# Improving a Nanobody Against a Bacterial Core-Binding Domain, One Design at a Time

Target, a core-binding (CB) domain-containing protein from Bacteria: MSPTELERYHRLYELHLTNLTLQGKRPATIDAYSRAVRRISEFFDRSPDTLSTTDLKNFFASLISTHSWSTVKLDRSGLQFFYCHTLNY

Starting binder, a nanobody (single-domain antibody): DVQLVESGGGVVQPGGSLRLSCVASGYPVRELSMGWYRQAPGKEREKVAHIDEDGGPIYADSAKGRFTISRDESKNTVYLQMNSLRPEDTAAYYCRAVNYRRFLMYWGQGTLVTVSS

Predicted starting complex, target first:
Amino acid sequence: MSPTELERYHRLYELHLTNLTLQGKRPATIDAYSRAVRRISEFFDRSPDTLSTTDLKNFFASLISTHSWSTVKLDRSGLQFFYCHTLNY
Amino acid sequence: DVQLVESGGGVVQPGGSLRLSCVASGYPVRELSMGWYRQAPGKEREKVAHIDEDGGPIYADSAKGRFTISRDESKNTVYLQMNSLRPEDTAAYYCRAVNYRRFLMYWGQGTLVTVSS
């Protein structure tokens, strides 16, 4: 991730947190949905706005083999929230 | 305020092994995404492996099956065990840390690895 891309990730991550708060999410949900965005960004070393549908499929294929089903479900919900509310996809 | 110091580089024959270490100071490694990058002369720096906040390892295709990344939180250190080394693994190896919660990135100064017969 370049310094410019890290700055874009920063803005999107902060928007994600703001959107979670504005929808009245509880602190535990905010933490889980925030971790979802961090985890996918760490996996690719890329800002999540640059990821394709194929990239998301590959991420979840890896996550299923390395994490519990509850983690997979939370990441799915957190990323759906992010893409819907922060990226308007 | 995070400093990364690499060690463990050297000269080794093809098929040999080396263990690289990256000691972090100023922040706990369990809260960082820690990784190894390499740069051969005349080439761009490329990712080798990294370990996320949960301790999940992620490898580049060139490293899969030969390299193992690990973390020792008590020593605030990340390791790269490199096995079955090849001449194309010759490069400067750099430790990188990213704080995805504070949006900061840090690089070590590098350690040289030379694989030659």

Residues are numbered sequentially along each chain shown, so the nanobody numbers do not follow an antibody scheme. Structures and outcomes alike are computed: a model's score for the predicted interface, not a laboratory measurement, decides which design counts as better.

The site on the target has two neighboring parts. One is largely greasy and aromatic, built from L6, Y9, H10 and Y13, with M1 close by. The other is charged: R35, R38 and R39 supply positive charge, E42 and D45 negative, with F43 among them and H67 on a nearby loop.

In the starting pose, binder CDR3 covers the first part. Its F103 packs against Y9, H10 and Y13, M105 against L6, and Y100 spans M1, Y9, R38, S41 and E42, while R96 forms a salt bridge with D45. CDR2 faces the charged part through H50, D52, E53 and D54.

Each design below carries two mutations and is compared with the incumbent, the best design so far. Before reading each outcome, try to guess it.

## 1. F103N + M105D

This design swaps two CDR3 side chains, F103N and M105D. It comes out far behind the starting design in the prediction. F103 had packed on the target's Y9, H10 and Y13; N103 touches only L6. M105 had covered L6, and D105 holds no steady contact. Small polar or charged groups probably suit this greasy surface poorly. The starting design remains the incumbent.

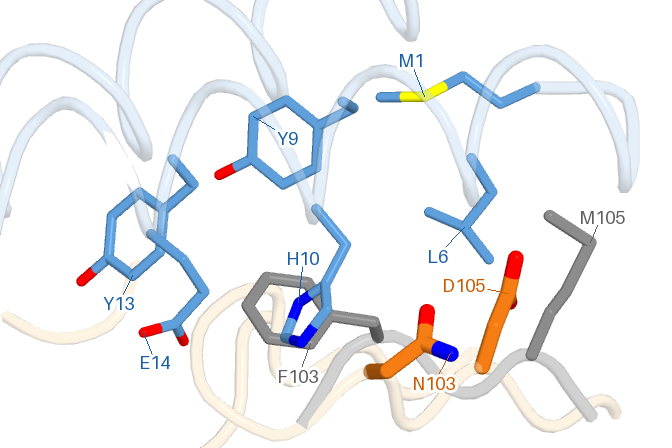
Binder mutations F103N and M105D near target residues L6, Y9, H10 and Y13, with the old side chains gray, the new ones orange and the target's residues blue. The close-ups each come from a single predicted structure, whose polar contacts are dashed; only those that persist from model to model count as bonds in the text.

## 2. S33Y + F103I

Here S33Y changes CDR1 and F103I changes CDR3. The pair is far less likely to bind than the incumbent, by the model. S33 had rested against the target's E42, and F103 against Y9, H10 and Y13. The predicted pose is too uncertain to read new contacts from. Isoleucine is greasy but not aromatic, which may matter beside Y9 and Y13, though S33Y could share the blame. The incumbent stays.

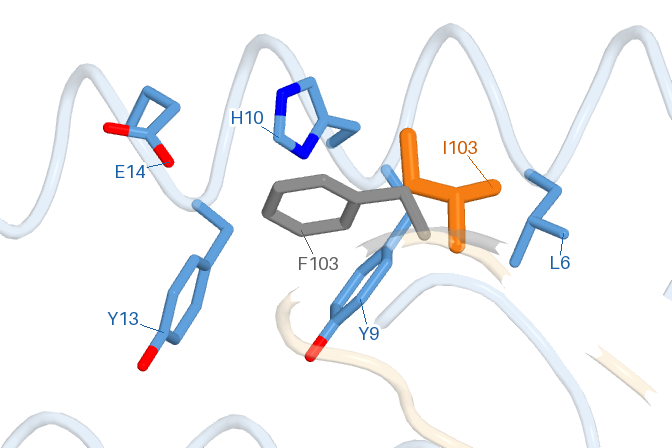
Binder mutation F103I beside target residues L6, Y9, H10 and Y13.

## 3. H50W + Y100W

Two tryptophans enter, H50W in CDR2 and Y100W in CDR3. The result is a far poorer predicted binder than the incumbent. The H50 side chain had hydrogen-bonded to the backbone of the target's E42. Y100 had packed broadly from M1 to E42, with a hydrogen bond to D45 and another from its own backbone to Y9. The model settles on no trustworthy arrangement for either tryptophan. Their bulk may be hard to fit, but the two effects cannot be separated. Neither is kept.

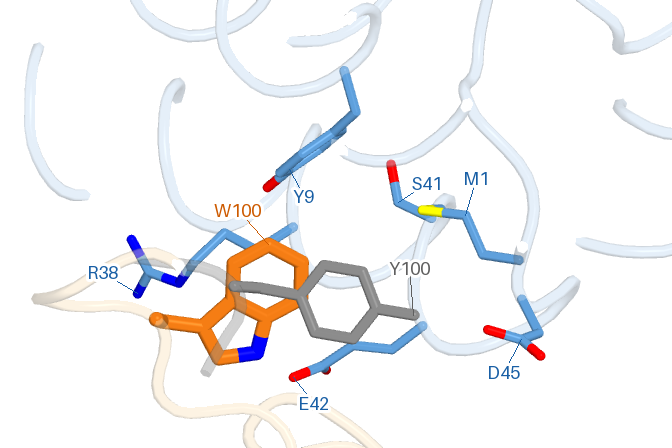
Binder mutation Y100W, laid onto the earlier design's pose, near target residues M1, Y9, E42 and D45.

## 4. D52N + G56T

Both mutations, D52N and G56T, fall in CDR2. Together they are superior to the incumbent by the score. D52 had packed on the target's E42 with its negative charge close to that acidic residue; N52 keeps the packing without the charge. G56 had no steady contact, and T56 only grazes H67. These are small changes, and they leave the gain largely unexplained. The design becomes the new incumbent, carrying N52 and T56.

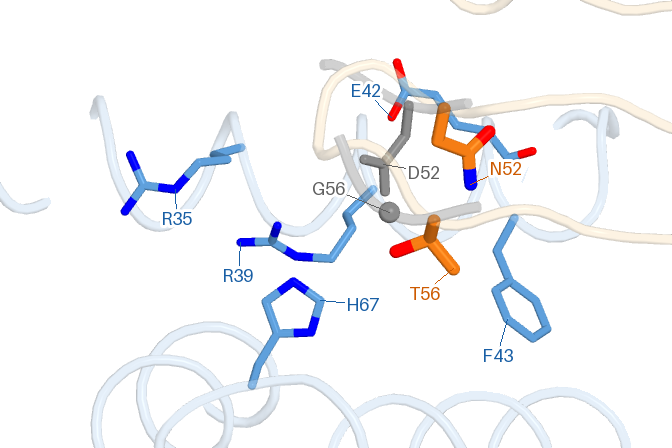
Binder mutations D52N and G56T near target residues R39, E42, F43 and H67.

## 5. T56I + R96Q

This design combines T56I in CDR2 with R96Q in CDR3. In the prediction it comes out far behind. T56 had made only light contact with the target's H67, whereas R96 had formed a salt bridge with D45. No reliable pose shows what replaces them. Glutamine is neutral and cannot form that salt bridge, a plausible cause of the loss, although T56I came along with it. The incumbent keeps T56 and R96.

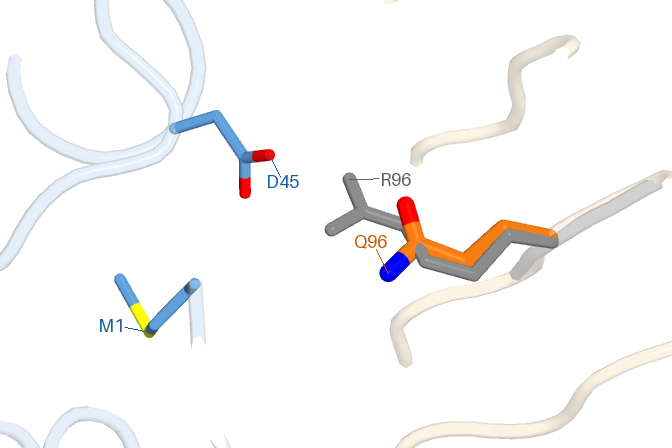
Binder mutation R96Q, laid onto the earlier design's pose, near target residues M1 and D45.

## 6. F103V + M105L

F103V and M105L replace two greasy CDR3 side chains with other greasy ones. By the score, the design is far inferior to the incumbent. V103 still packs on the target's Y9 and H10, and adds L6, but loses Y13. L105 holds L6 and gives up M1. Framework residue K47 also loses its salt bridge with D45. Valine is smaller than phenylalanine and has no ring, so it probably fills this aromatic surface less well. Neither mutation carries forward.

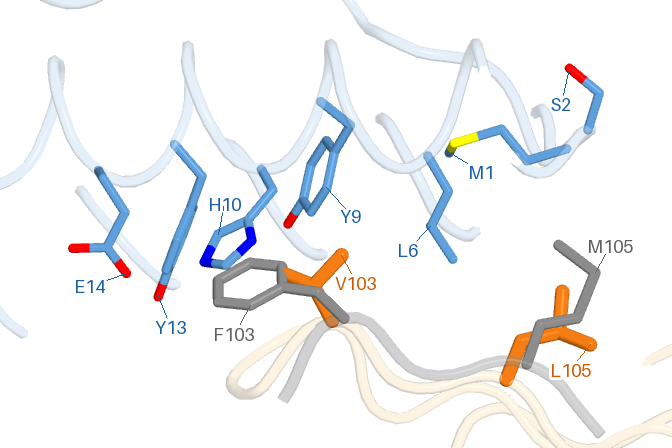
Binder mutations F103V and M105L near target residues M1, L6, Y9, H10 and Y13.

## 7. R96K + Y100F

Here R96K keeps a positive charge in CDR3, while Y100F removes a hydroxyl. The model rates this design about level with the incumbent. K96 retains the salt bridge with the target's D45, and its side chain adds a hydrogen bond to the backbone of M1. F100 preserves the packing and the backbone hydrogen bond to Y9 but loses the bond to D45. K47's salt bridge with D45 disappears too. Retained charge and aromatic packing may explain why so little changes. With no gain, the incumbent keeps R96 and Y100.

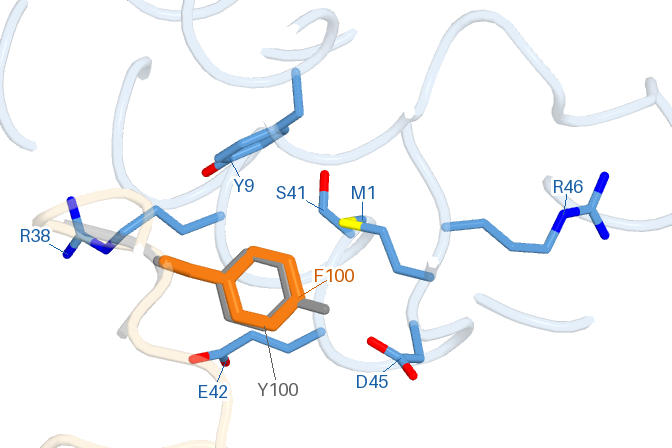
Binder mutation Y100F near target residues M1, Y9, R38, E42 and D45.

## 8. E53V + Y100F

Y100F returns, now paired with E53V in CDR2. This design is more likely to bind than the incumbent, by the model. E53 had packed on the target's E42, its negative charge close to another; V53 keeps the packing. F100 still covers M1, Y9, S41 and E42, with its backbone bonded to Y9, but gives up the hydrogen bond to D45 and the packing on R38. Relief of repulsion at E42 is a reasonable explanation, though the mutations were not tested apart. Both join the incumbent.

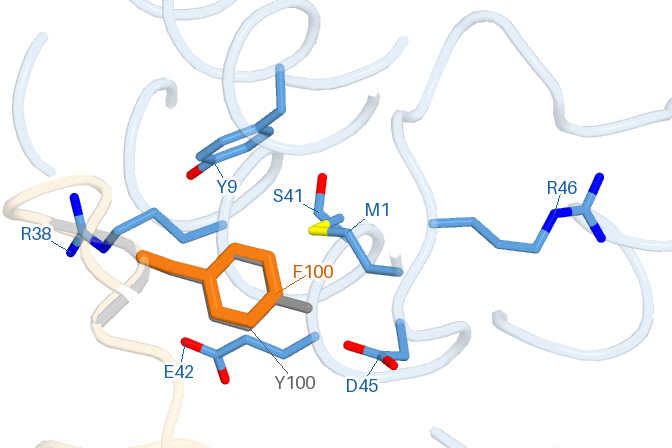
Binder mutation Y100F near target residues M1, Y9, R38, E42 and D45, from the design that also carries E53V.

## 9. N52D + L104R

N52D restores the original CDR2 aspartate, and L104R puts a charge into CDR3. The pair comes out ahead in the prediction. D52 packs on the target's E42 and F43, where N52 had touched only E42. Residue 104 makes slight contact with L6 either way. Elsewhere, H50 gains packing on D45 and I58 loses its packing on F43. Since position 52 has now changed in both directions within improved designs, its charge cannot be called simply good or bad, and the contacts do not settle the cause. D52 and R104 enter the incumbent.

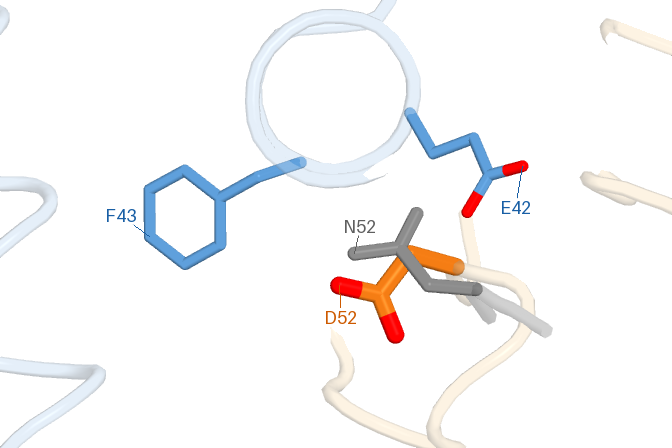
Binder mutation N52D near target residues E42 and F43.

## 10. D52E + F103H

D52E lengthens an acidic CDR2 side chain, and F103H swaps one CDR3 ring for another. The design is a far poorer predicted binder than the incumbent. E52 gains a salt bridge with the target's R39 and a hydrogen bond to H67, but its charge lies close to E42. H103 keeps the packing on Y9, H10 and Y13, adds L6 and hydrogen-bonds to H10. K47 loses its salt bridge with D45. Histidine is more polar than phenylalanine, which may count against it here. The incumbent keeps D52 and F103.

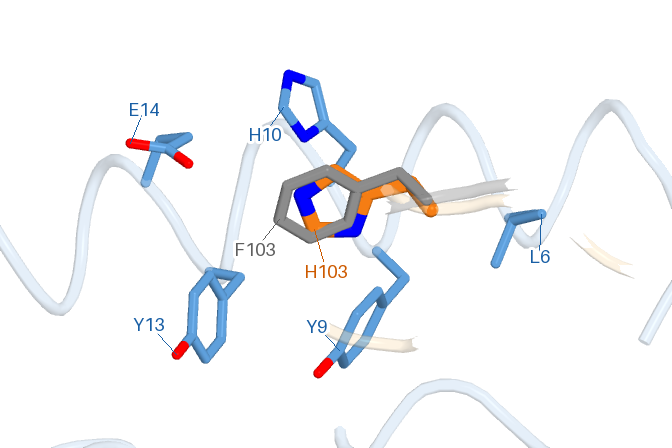
Binder mutation F103H near target residues L6, Y9, H10 and Y13.

## 11. R96I + R101Q

R96I and R101Q each remove a positive charge from CDR3. By the score, the result is far inferior. R96 had formed the salt bridge with the target's D45, while R101 had packed on R38 despite their like charges. The prediction gives no dependable new contacts. Isoleucine cannot replace a salt bridge, so R96I may well contribute; the share of R101Q is unknown. Both arginines stay.

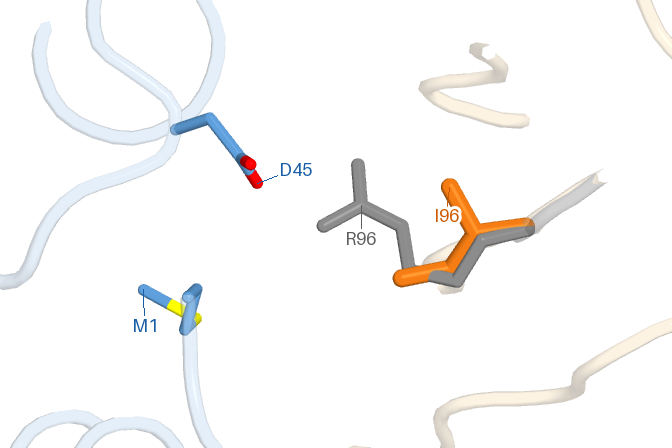
Binder mutation R96I, laid onto the earlier design's pose, near target residues M1 and D45.

## 12. F100Y + M105L

F100Y brings back a tyrosine, and M105L again trims the end of CDR3. The model finds this design far less likely to bind than the incumbent. Y100 keeps its packing and regains the hydrogen bond to the target's D45. L105, however, only brushes M1 and L6, where M105 had packed firmly, and K47 loses its salt bridge with D45. Weaker greasy contact at position 105 is one likely contributor. The incumbent keeps F100 and M105.

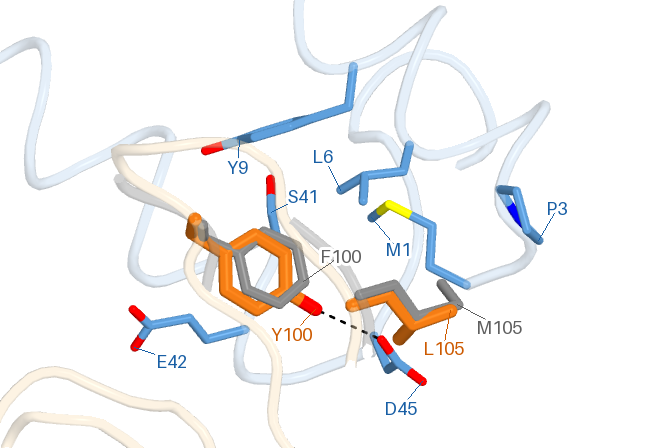
Binder mutations F100Y and M105L near target residues M1, L6, Y9 and D45.

## 13. R101W + R104W

Two CDR3 arginines become large aromatics through R101W and R104W. The design falls far behind in the prediction. R101 had packed on the target's R38, and R104 had made slight contact with L6. With no clear pose for the tryptophans, contacts cannot explain the drop; crowding from two bulky side chains is only a possibility. Both arginines remain in the incumbent.

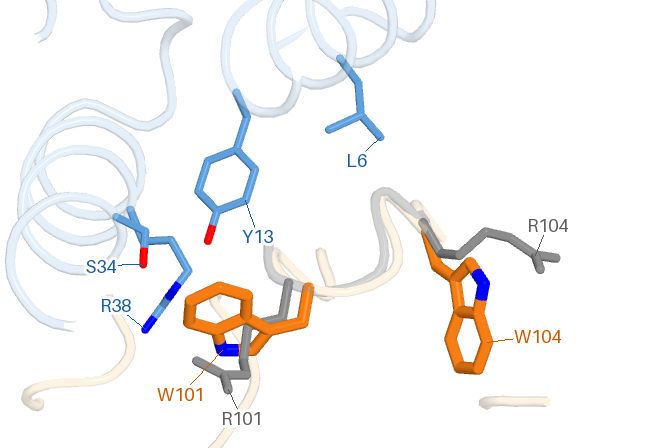
Binder mutations R101W and R104W, laid onto the earlier design's pose, near target residues L6, Y13 and R38.

## 14. I58Y + F100Y

I58Y enlarges a CDR2 side chain, and F100Y adds a hydroxyl in CDR3. Together they make a poorer predicted binder, though not drastically so. Y58 packs on the target's F43, which I58 had only skimmed, and Y100 gains a hydrogen bond to D45 while losing its packing on M1. Meanwhile Y37 loses its hydrogen bond to D45, and K47 its salt bridge there. The new polar contact may simply not repay those losses. Neither mutation is kept.

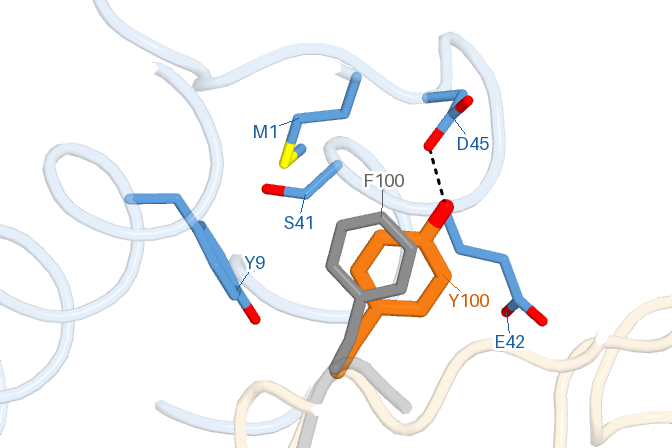
Binder mutation F100Y near target residues M1, Y9, S41, E42 and D45.

## 15. V53E + F100Y

V53E and F100Y restore the starting residues at both positions. The design is inferior to the incumbent by the score, by a clear but not large margin. E53 forms salt bridges with the target's R35 and R38, and Y100 hydrogen-bonds to D45. Yet E53 also sits close to E42, and H50 loses its side-chain bond to the backbone of F43. Repulsion at E42 may outweigh the added polar contacts, but the two reversals remain entangled. The incumbent keeps V53 and F100.

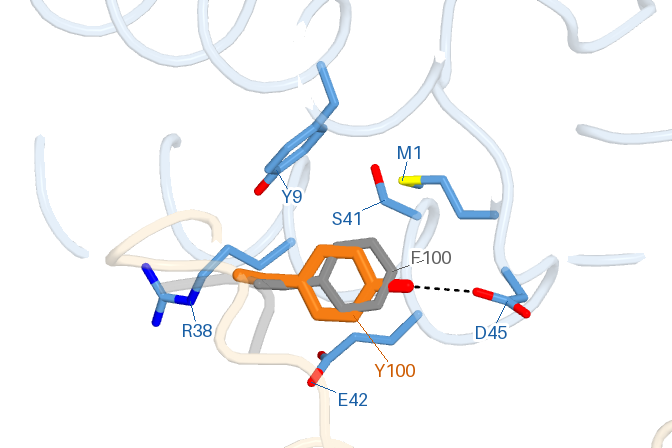
Binder mutation F100Y near target residues M1, Y9, R38, E42 and D45, from the design that also carries V53E.

## 16. D52E + F103R

D52E reappears in CDR2, this time with F103R in CDR3. The model places the design far behind the incumbent. E52 again forms a salt bridge with the target's R39 and a hydrogen bond to H67. R103 gains a salt bridge with E7 but packs only on H10, abandoning Y9 and Y13. One new charge pair probably does not make up for the lost aromatic packing. D52 and F103 stay.

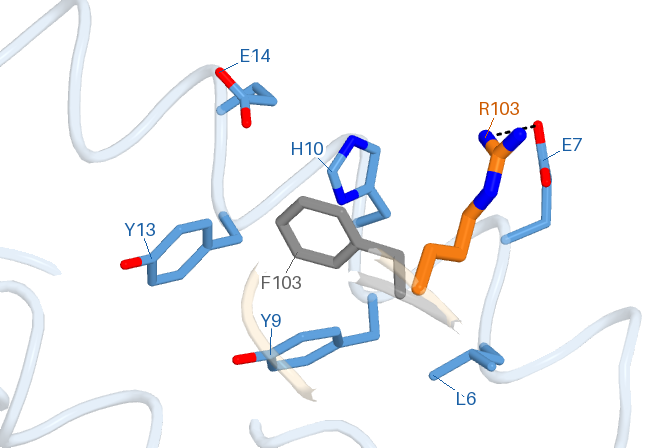
Binder mutation F103R near target residues E7, Y9, H10 and Y13.

## 17. F100W + F103E

F100W enlarges one CDR3 aromatic, and F103E replaces another with an acid. The design is far less likely to bind, by the model. W100 reaches the target's L6 but loses S41 and the backbone hydrogen bond to Y9. E103 hydrogen-bonds to H10 and packs on L6 and H10, without Y9 or Y13. Its negative charge also lies close to E7, an unfavorable pairing that may contribute. Both phenylalanines remain.

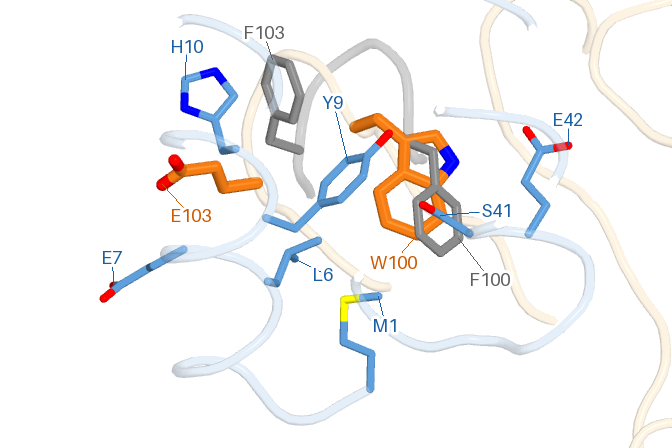
Binder mutations F100W and F103E near target residues M1, L6, E7, Y9 and H10.

## 18. D54Y + F100G

D54Y removes a CDR2 acid, and F100G strips a CDR3 side chain away. The pair comes out far behind in the prediction. D54 had formed a salt bridge with the target's R39 and a hydrogen bond to H67; F100 had packed on M1, Y9, S41 and E42. No credible pose shows their replacements. Tyrosine cannot form the salt bridge and glycine has no side chain to pack, so either change could plausibly hurt. The incumbent is unchanged.

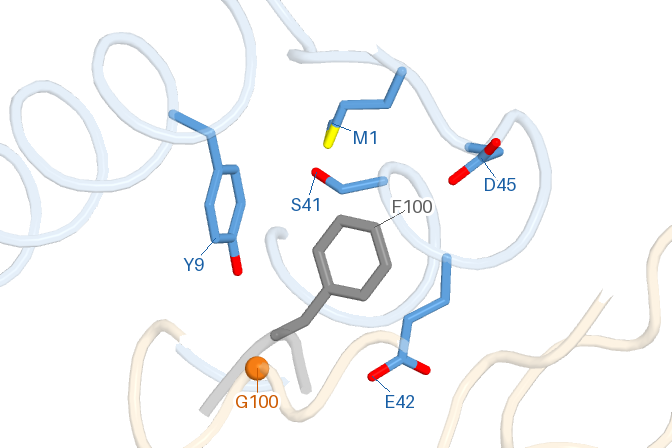
Binder mutation F100G, laid onto the earlier design's pose, near target residues M1, Y9, E42 and D45.

## The best design

The best design overall is the one from design 9. It differs from the start by E53V, G56T, Y100F and L104R, with position 52 back to its original aspartate, and it is far superior to the start by the score.

Final binder: DVQLVESGGGVVQPGGSLRLSCVASGYPVRELSMGWYRQAPGKEREKVAHIDVDGTPIYADSAKGRFTISRDESKNTVYLQMNSLRPEDTAAYYCRAVNFRRFRMYWGQGTLVTVSS

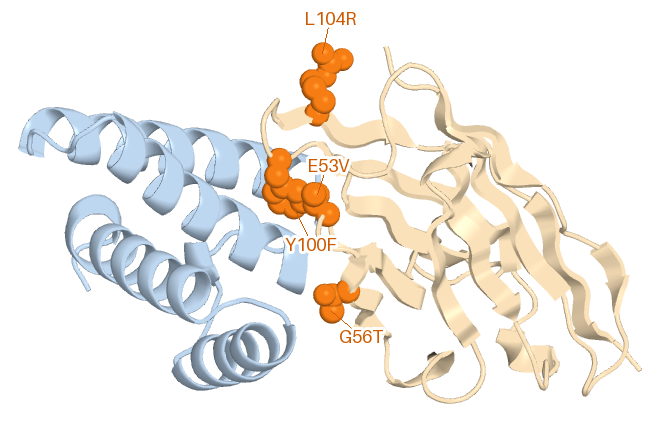
The whole final complex, with the target pale blue, the binder pale orange, and the side chains that differ from the start shown as orange spheres.

## What this target wants from a binder

The predictions favor a greasy, aromatic CDR3 against M1, L6, Y9, H10 and Y13. Keep phenylalanine at 103: asparagine, isoleucine, valine, histidine, arginine and glutamate all fall far behind there, though always alongside a second mutation. Keep methionine at 105, where aspartate and leucine appear only in designs that fare far worse. At 100, phenylalanine belongs to the best design; tyrosine is workable but trails in later pairings, and tryptophan and glycine appear only in designs far behind.

Facing D45, position 96 seems to need a positive charge. Lysine holds level with arginine in its one pairing, while glutamine and isoleucine do not. K47 and Y37 also contact D45 and are worth preserving, although neither was mutated.

Around E42, avoid adding negative charge without good reason. Valine at 53 accompanies a gain and glutamate a loss, each alongside a change at 100. Position 52 is subtler: asparagine and aspartate both occur in improved designs, while glutamate appears only in poor ones that also alter F103. D54, which pairs with R39 and H67, is best left acidic on present evidence, but that rests on one combined test.

The benefits of T56 and R104 remain unexplained by their slight contacts. Testing these mutations singly would be the clearest next step, and only experiment can show whether any of these designs binds.